Interviewer: A helix-borne phenylalanine offers its ring to the binder at this site on SdhE, a bacterial FAD assembly factor.

The target sequence is: MSKLSQLKWQCRRGVKELELILNYYLEQDYLIASVKEQSAFKQLLALEDPILFDLILGNTLLDNEAQQALIKKLQKHVFSLDNSYYLVNHAVRYKNRFK

The starting minibinder, 94 residues long, is: SPEDYTEEDVFALVDKMVDKILPDESKKDRALYKPYLKKNYKYLRDAGNTKGVRAFIIDALILVKVAPGLTREEREKAMRGFFVFHLKAVLAQQ

Co-folded model of the target and the binder:
């Protein structure tokens, strides 16, 4: 199993959307990140889902500067996730009828 | 009207939506979504984001209504759309 495959397995979560956020970072940023940032990512992967959710929502801040900077990067990546396709076909059309 | 929903009303709506849109997931896995989505609502409300709160409630009501007619793949995409859209709404407040 490659190091990337092992990390991808470690990104698995019960909440699939959290897994999606983590996988996006792994695919886009991990290999070009500094060793310090890579270490911070591995440390974030060890966190329980409720703690990681609180960090992503911005409810909780970490004292560790590298980890908190990485949380901010994960938050930015949320805006790169595609979420509009299905809502346009079902929820957005229905929402427009309420106007 | 969404403006009349109490916190208790929204929490019950979230529970119902998650259970209807993720029927193939275990009870344990569905339960992981519920507190996150309830916190999402609270952050929108506590920020005074009335448009965000209204959108959250309307989207949840729509998903409860349409879920029975969706395939498994469609329900997964709908949950992702709801989750990410309203997470973006919270993050945009900051």
């Amino acid at each position: 199993m490659s190091k990337l495959s092992q990390l991808k397995w470690q990104c698995r979560r019960g909440v699939k959307e959290l897994e999606l956020i983590l996988n996006y970072y792994l695919e886009q940023d991990y290999l070009i990140a500094s060793v310090k940032e890579q270490s911070a990512f591995k440390q974030l992967l060890a966190l329980e889902d409720p703690i990681l959710f609180d960090l992503i929502l911005g409810n909780t801040l970490l004292d560790n500067e590298a980890q908190q900077a990485l949380i901010k990067k994960l938050q930015k990546h949320v805006f790169s996730l595609d979420n509009s396709y299905y809502l346009v076909n079902h929820a957005v059309r229905y929402k427009n009828r309420f106007k | 009207s969404p403006e009349d929903y109490t916190e208790e009303d929204v929490f019950a709506l979230v529970d119902k939506m998650v259970d209807k849109i993720l029927p193939d997931e275990s009870k344990k896995d569905r339960a992981l979504y519920k507190p996150y989505l309830k916190k999402n609502y609270k952050y929108l409300r506590d920020a005074g984001n009335t448009k965000g709160v209204r959108a959250f409630i309307i989207d949840a009501l729509i998903l409860v209504k349409v879920a029975p007619g969706l395939t498994r793949e469609e329900r997964e995409k709908a949950m992702r759309g709801f989750f990410v859209f309203h997470l973006k709404a919270v993050l945009a407040q900051q």

How do they meet?

Designer: That ring, target Phe53, lies against Tyr36 on the binder's second helix and Phe83 on its fourth. Nothing here is measured: structures and binding outcomes alike are computed. Each step is compared with the parent sequence, the best design up to that point.

Interviewer: Binder Asp29 grazes target Gly14, while binder Tyr36 and Lys77 rest on target Phe53 and Tyr86, respectively. What verdict would you give D29H, Y36F and K77S together?

Designer: Neutral; predicted binding is flat, so the parent sequence stays. His29 hydrogen-bonds to the target's Gly14 backbone, Phe36 meets target Val15, Asp49, Pro50 and Phe53, and Ser77 has no lasting partner. Gains and losses may cancel.

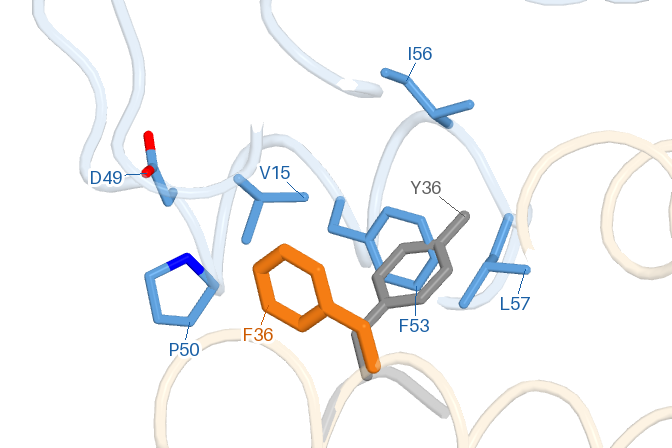
Y36F, with the old side chain gray, the new one orange, and target residues including Val15, Pro50 and Phe53 blue. Dashes in these pictures mark polar contacts in a single prediction; only those that persist from model to model count as bonds in the text.

Interviewer: Tell me whether Y36F alone, at that contact with target Phe53, affects binding.

Designer: It seems to: predicted binding weakens greatly, and the substitution is dropped. The variant cannot be placed reliably, so contacts cannot explain why removing the hydroxyl is tolerated in the previous combination but not here.

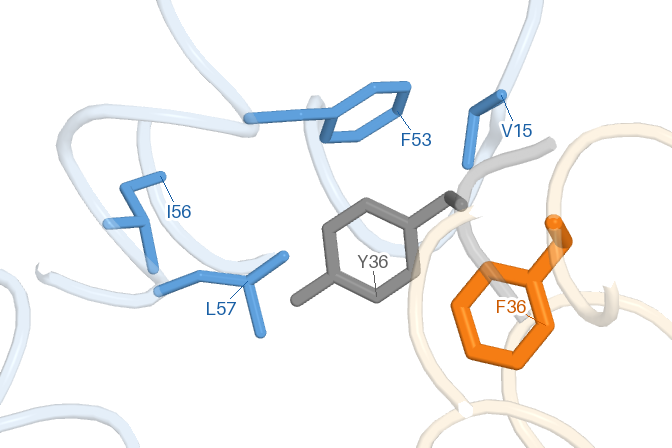
Y36F overlaid on the parent's pose, near target Val15, Phe53, Ile56 and Leu57.

Interviewer: Binder Tyr43, on the second helix, lies against target Leu57 and Asn59, hydrogen-bonding to the latter. How does Y43K look?

Designer: Very promising: predicted binding improves greatly, and this becomes the parent sequence. Lys43 keeps the bond to target Asn59 and adds one to the target's Gly58 backbone. A flexible chain ending in an amine probably suits this loop's polar groups better than a bulky ring.

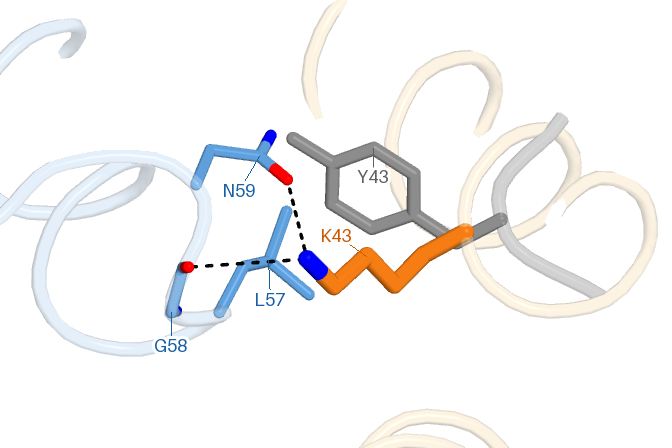
Y43K beside target Leu57, Gly58 and Asn59.

Interviewer: Binder Glu25 forms a salt bridge with target Lys16, binder Lys65 has no stable partner, and binder Phe83 touches target Val15, Glu17 and Phe53. Which way does binding move with E25T, K65Y and F83Y?

Designer: Downward in the prediction, so none is kept. Thr25 loses the bridge and Tyr83 loses target Phe53, although Tyr65 gains target Tyr94 and Arg97. An added hydroxyl may sit badly in the largely nonpolar patch around binder position 83, but the substitutions are not separated.

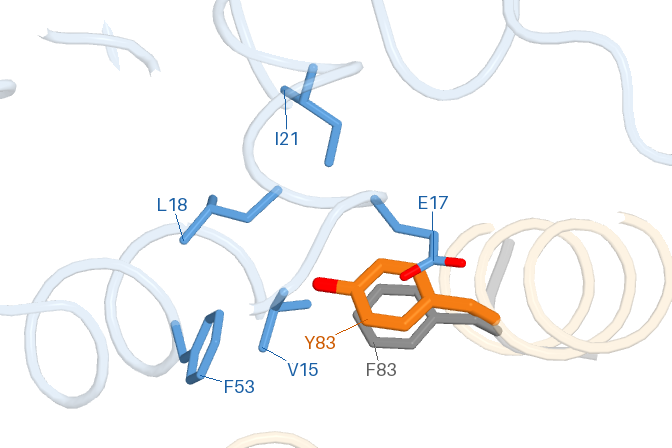
F83Y among target Val15, Glu17, Leu18, Ile21 and Phe53.

Interviewer: Binder Ile62, on the third helix, touches target Ala91. How would I62V change engagement?

Designer: It leaves modelled engagement about unchanged. The smaller valine meets target His90 and Tyr94 instead, apparently an even trade. The parent sequence keeps isoleucine.

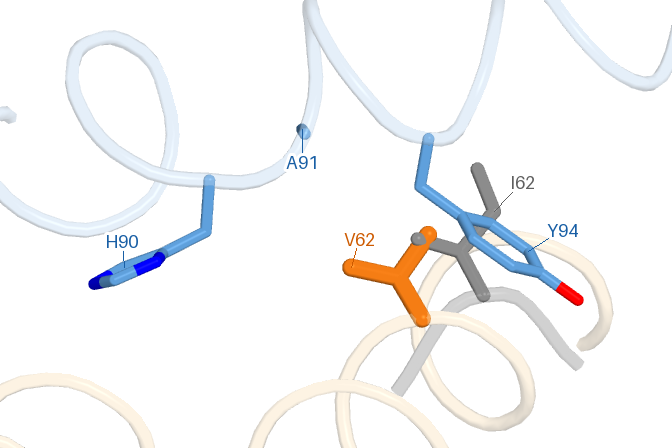
I62V near target His90, Ala91 and Tyr94.

Interviewer: Binder Val84, on the fourth helix, sits against target Leu81 and Asn83. What is your verdict on V84L?

Designer: Neutral; computed binding is flat, and valine stays. Leucine touches the same loop residues, so its extra carbon seems to fit without adding much.

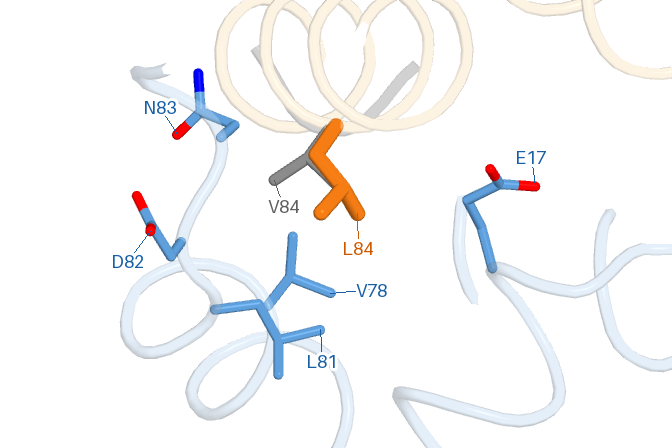
V84L beside target Glu17, Leu81 and Asn83.

Interviewer: Tell me whether E25Q matters, given the salt bridge from that binder loop to target Lys16.

Designer: It doesn't appear to affect predicted binding, and it is not adopted. Uncharged glutamine only brushes the lysine, suggesting that the bridge contributes little, as is common when water competes for charges.

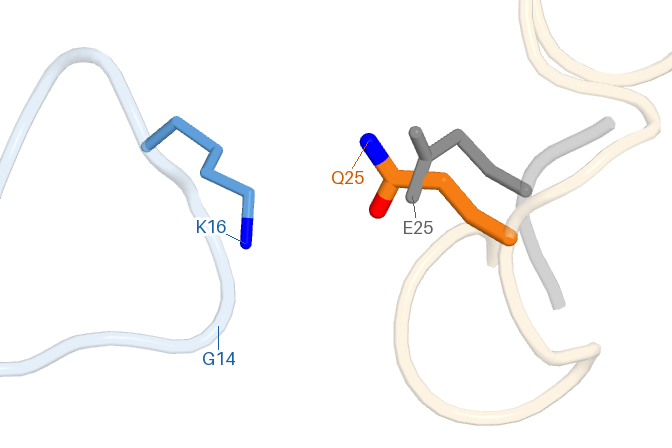
E25Q near target Gly14 and Lys16.

Interviewer: Binder Pro35 has no regular contact, binder Tyr36 now touches target Val15, Asp49 and Phe53, and binder Val84 meets target Leu81 and Asn83. How do P35L, Y36F and V84L look together?

Designer: Promising: predicted binding improves, and all three enter the parent sequence. Leu35 reaches target Pro50, Phe36 adds target Leu18 and Pro50, and Leu84 adds target Glu17. The neighbors Leu35 and Phe36 plausibly form a broader nonpolar face on the binder. Credit belongs to the combination, since V84L alone is neutral and Y36F alone is strongly unfavorable in the starting design.

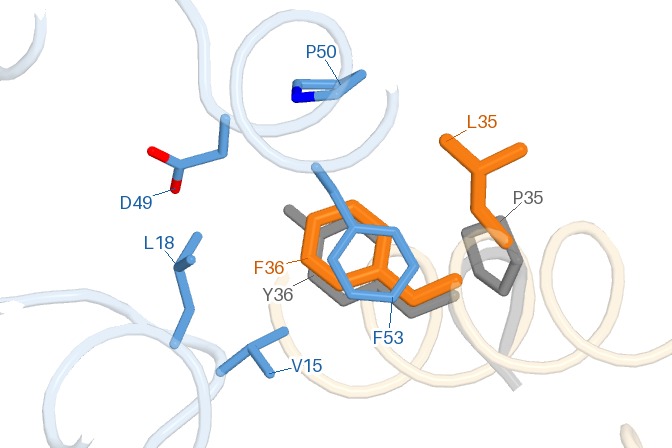
Y36F and P35L with target Val15, Leu18, Asp49, Pro50 and Phe53.

Interviewer: Binder Phe36 thus covers target Val15, Leu18, Asp49, Pro50 and Phe53. For F36M, what is the direction of any change?

Designer: No directional change is predicted, so phenylalanine stays. Methionine keeps those partners except Pro50, suggesting that a flexible nonpolar chain can stand in for the ring here.

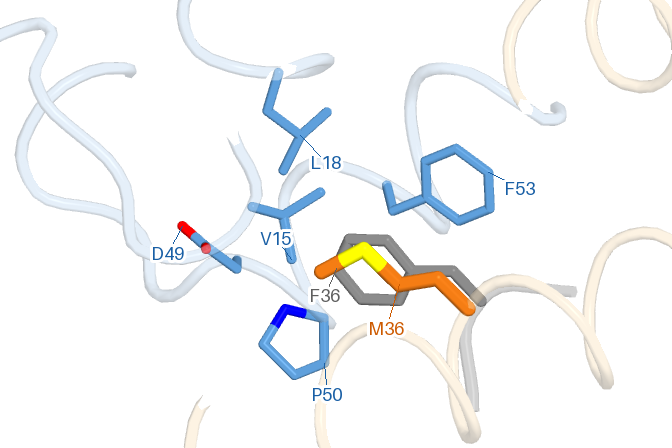
F36M among target Val15, Leu18, Pro50 and Phe53.

Interviewer: Binder Ala78, on the fourth helix, makes no sustained contact. How would A78I change engagement?

Designer: Predicted engagement stays level, and alanine remains. Ile78 reaches target Tyr85, while binder Leu84 loses target Asn83, so the added bulk may simply redistribute contact.

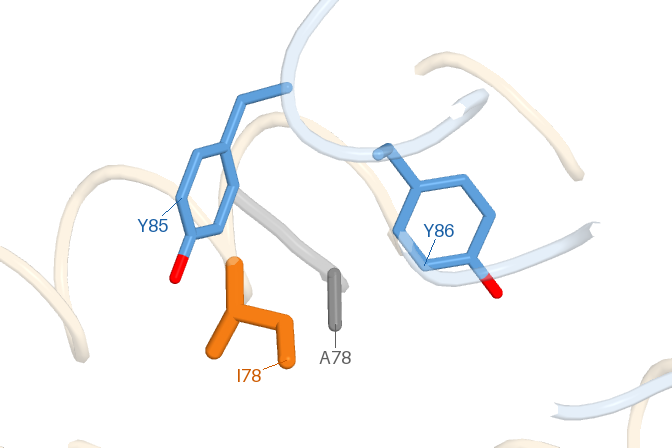
A78I beside target Tyr85 and Tyr86.

Interviewer: Binder Tyr33 lies on target Val15 and Glu17, hydrogen-bonding to that glutamate and the target's Lys16 backbone. Binder Asp29 touches target Gly14, and binder Val66 skims target Ala91. Your verdict on D29T, Y33Q and V66L?

Designer: Neutral; expected binding is flat, and the parent sequence stands. Thr29 still touches target Gly14, Leu66 finds no steady partner, and Gln33 retains only a hydrogen bond to target Glu17. The tyrosine ring seems less important than its contacts suggest.

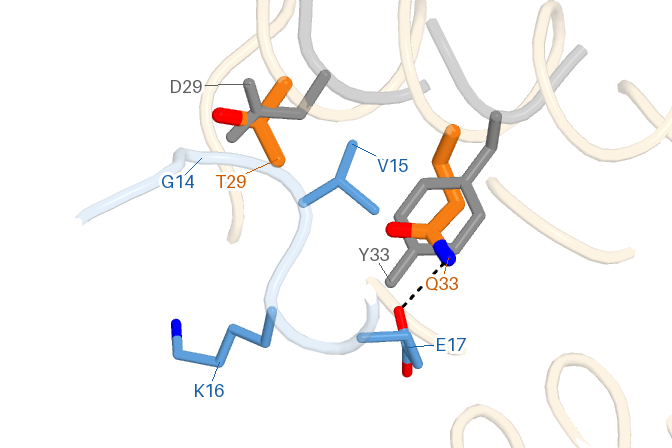
Y33Q and D29T along target Gly14, Val15, Lys16 and Glu17.

Interviewer: Take that same binder Tyr33, with binder Glu73 and Ala78, neither in steady contact. Tell me whether Y33E, E73D and A78L affect binding.

Designer: They don't appear to in the prediction, and none carries forward. Glu33 puts a negative charge near target Glu17, Asp73 stays unengaged, and Leu78 meets target Tyr85. New hydrogen bonds elsewhere, including binder Asp59 to target His90, may offset the repulsion.

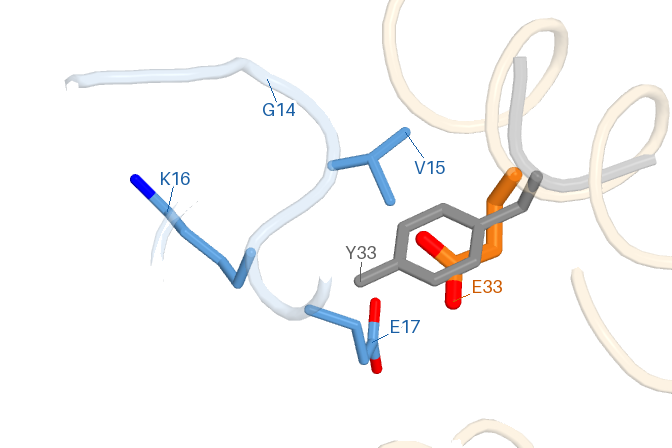
Y33E near target Val15, Lys16 and Glu17.

Interviewer: Binder Lys43 hydrogen-bonds to target Asn59, binder Ile62 now grazes target Ala91, and binder Leu91 nestles against target Gln75, Val78 and Phe79. How do K43Y, I62L and L91H look?

Designer: Very poor; predicted binding deteriorates sharply, and the set is discarded. No trustworthy arrangement emerges to show new contacts. Undoing the favorable lysine is a likely contributor, and polar histidine may suit the leucine's nonpolar neighbors badly, but neither is isolated here.

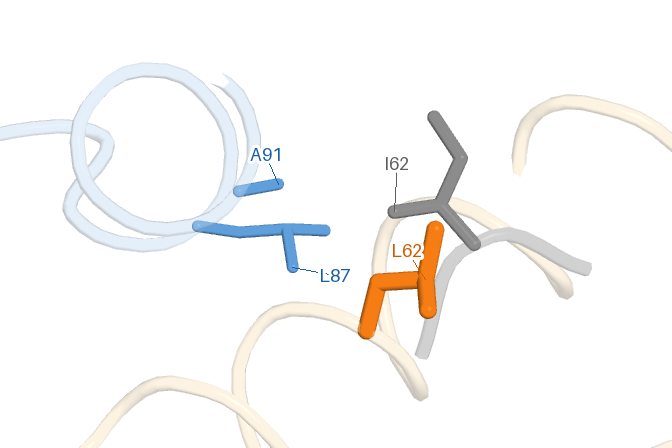
I62L superimposed on the parent's pose, near target Leu87 and Ala91.

Interviewer: Binder Phe85, on the fourth helix, leans on target Tyr85. Which way does F85M move binding?

Designer: Neither way, as modelled, and phenylalanine stays. Methionine merely brushes target Asn83, so the contact between the rings seems dispensable.

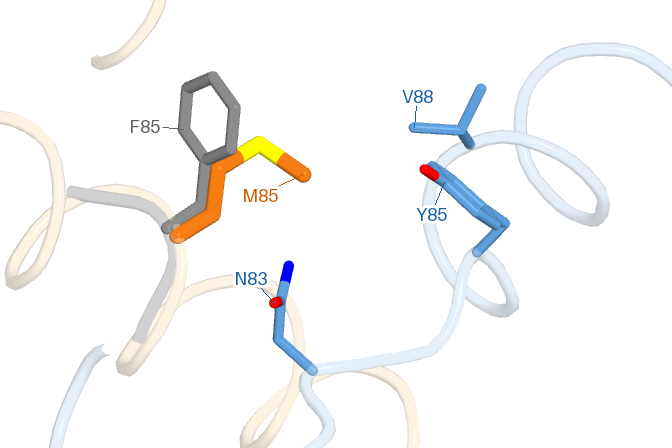
F85M near target Asn83, Tyr85 and Val88.

Interviewer: How would I62W change engagement, given the isoleucine's glancing contact with target Ala91?

Designer: It leaves predicted engagement unchanged and is not kept. Tryptophan rests against target Arg93. With valine also tolerated, this position appears indifferent to size.

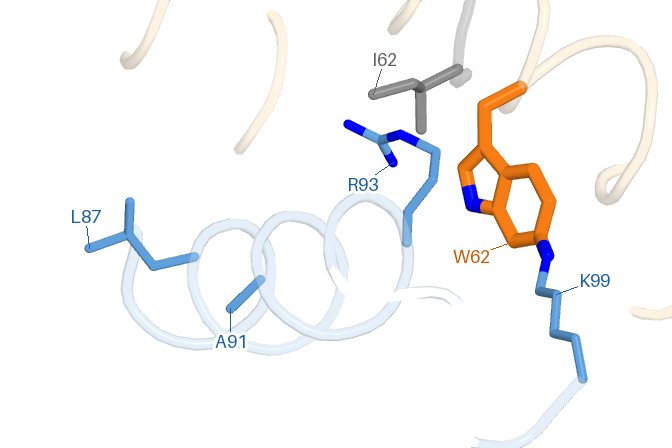
I62W among target Leu87, Ala91, Arg93 and Lys99.

Interviewer: Binder Leu32 touches target Pro50, while binder Gly69 and Ala89 lack consistent partners. What verdict do L32M, G69L and A89T get?

Designer: Neutral; computed binding is flat, so the parent sequence holds. Met32 adds target Val15 and Asp49, Leu69 skims target Asn96, and Thr89 remains unengaged. The contacts don't explain why the wider coverage brings no gain.

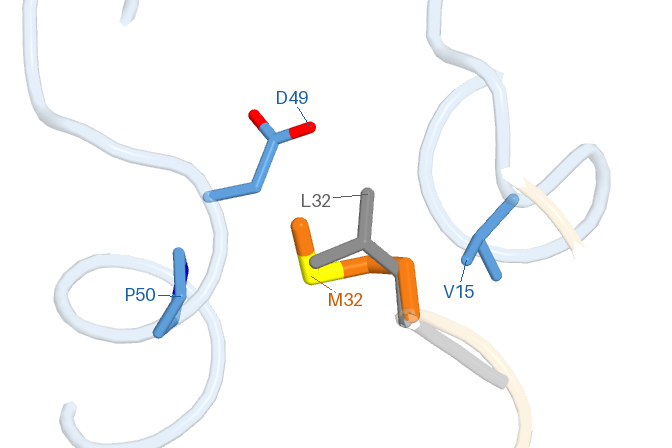
L32M beside target Val15, Asp49 and Pro50.

Interviewer: Binder Lys77, on the fourth helix, has no stable contact in this parent sequence. Tell me whether K77W affects binding.

Designer: It doesn't appear to, as predicted, and lysine stays. Tryptophan meets target Ser84, a small polar loop residue that probably offers a large ring little surface to bury.

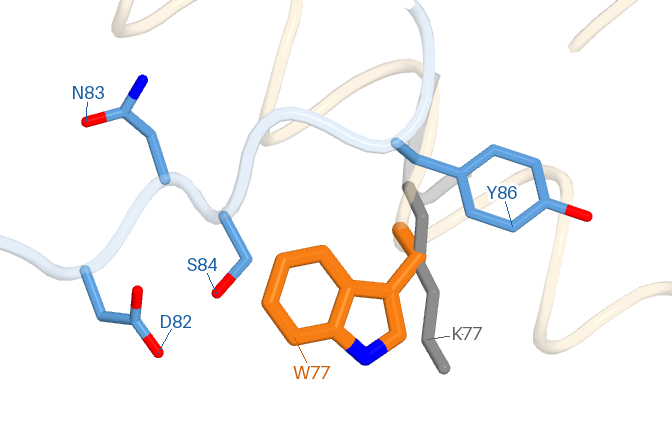
K77W near target Asp82, Asn83, Ser84 and Tyr86.

Interviewer: Which design ranks best overall?

Designer: The one carrying P35L, Y36F, Y43K and V84L, predicted to bind far better than the start.

Its sequence is: SPEDYTEEDVFALVDKMVDKILPDESKKDRALYKLFLKKNYKKLRDAGNTKGVRAFIIDALILVKVAPGLTREEREKAMRGFFLFHLKAVLAQQ

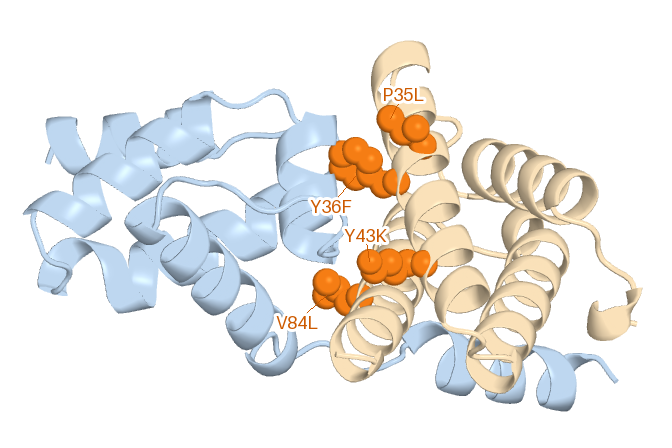
The final complex, with the target pale blue, the binder pale orange, and side chains that differ from the start as orange spheres.

Interviewer: What does this target want from a binder?

Designer: The predictions most clearly favor lysine over tyrosine at binder position 43, donating a hydrogen bond to target Asn59. They also favor binder Leu35, Phe36 and Leu84 as a set, the first two covering the nonpolar patch around target Pro50 and Phe53. In that setting, methionine serves about equally at binder position 36.

On the binder's fourth helix, nonpolar Phe83, Leu87 and Leu91 cover target Val15, Phe53, Val78 and Phe79, while binder Arg80 and Lys88 add packing and hydrogen bonds. None of these is varied alone, so their importance is inferred. Binder positions 25, 62, 77, 78 and 85 tolerate single substitutions without predicted gain, so extra bulk or contact is not enough.

The predictions argue against Y36F alone in the starting design, against restoring tyrosine at binder position 43 and, more tentatively, against adding polarity at binder positions 83 and 91.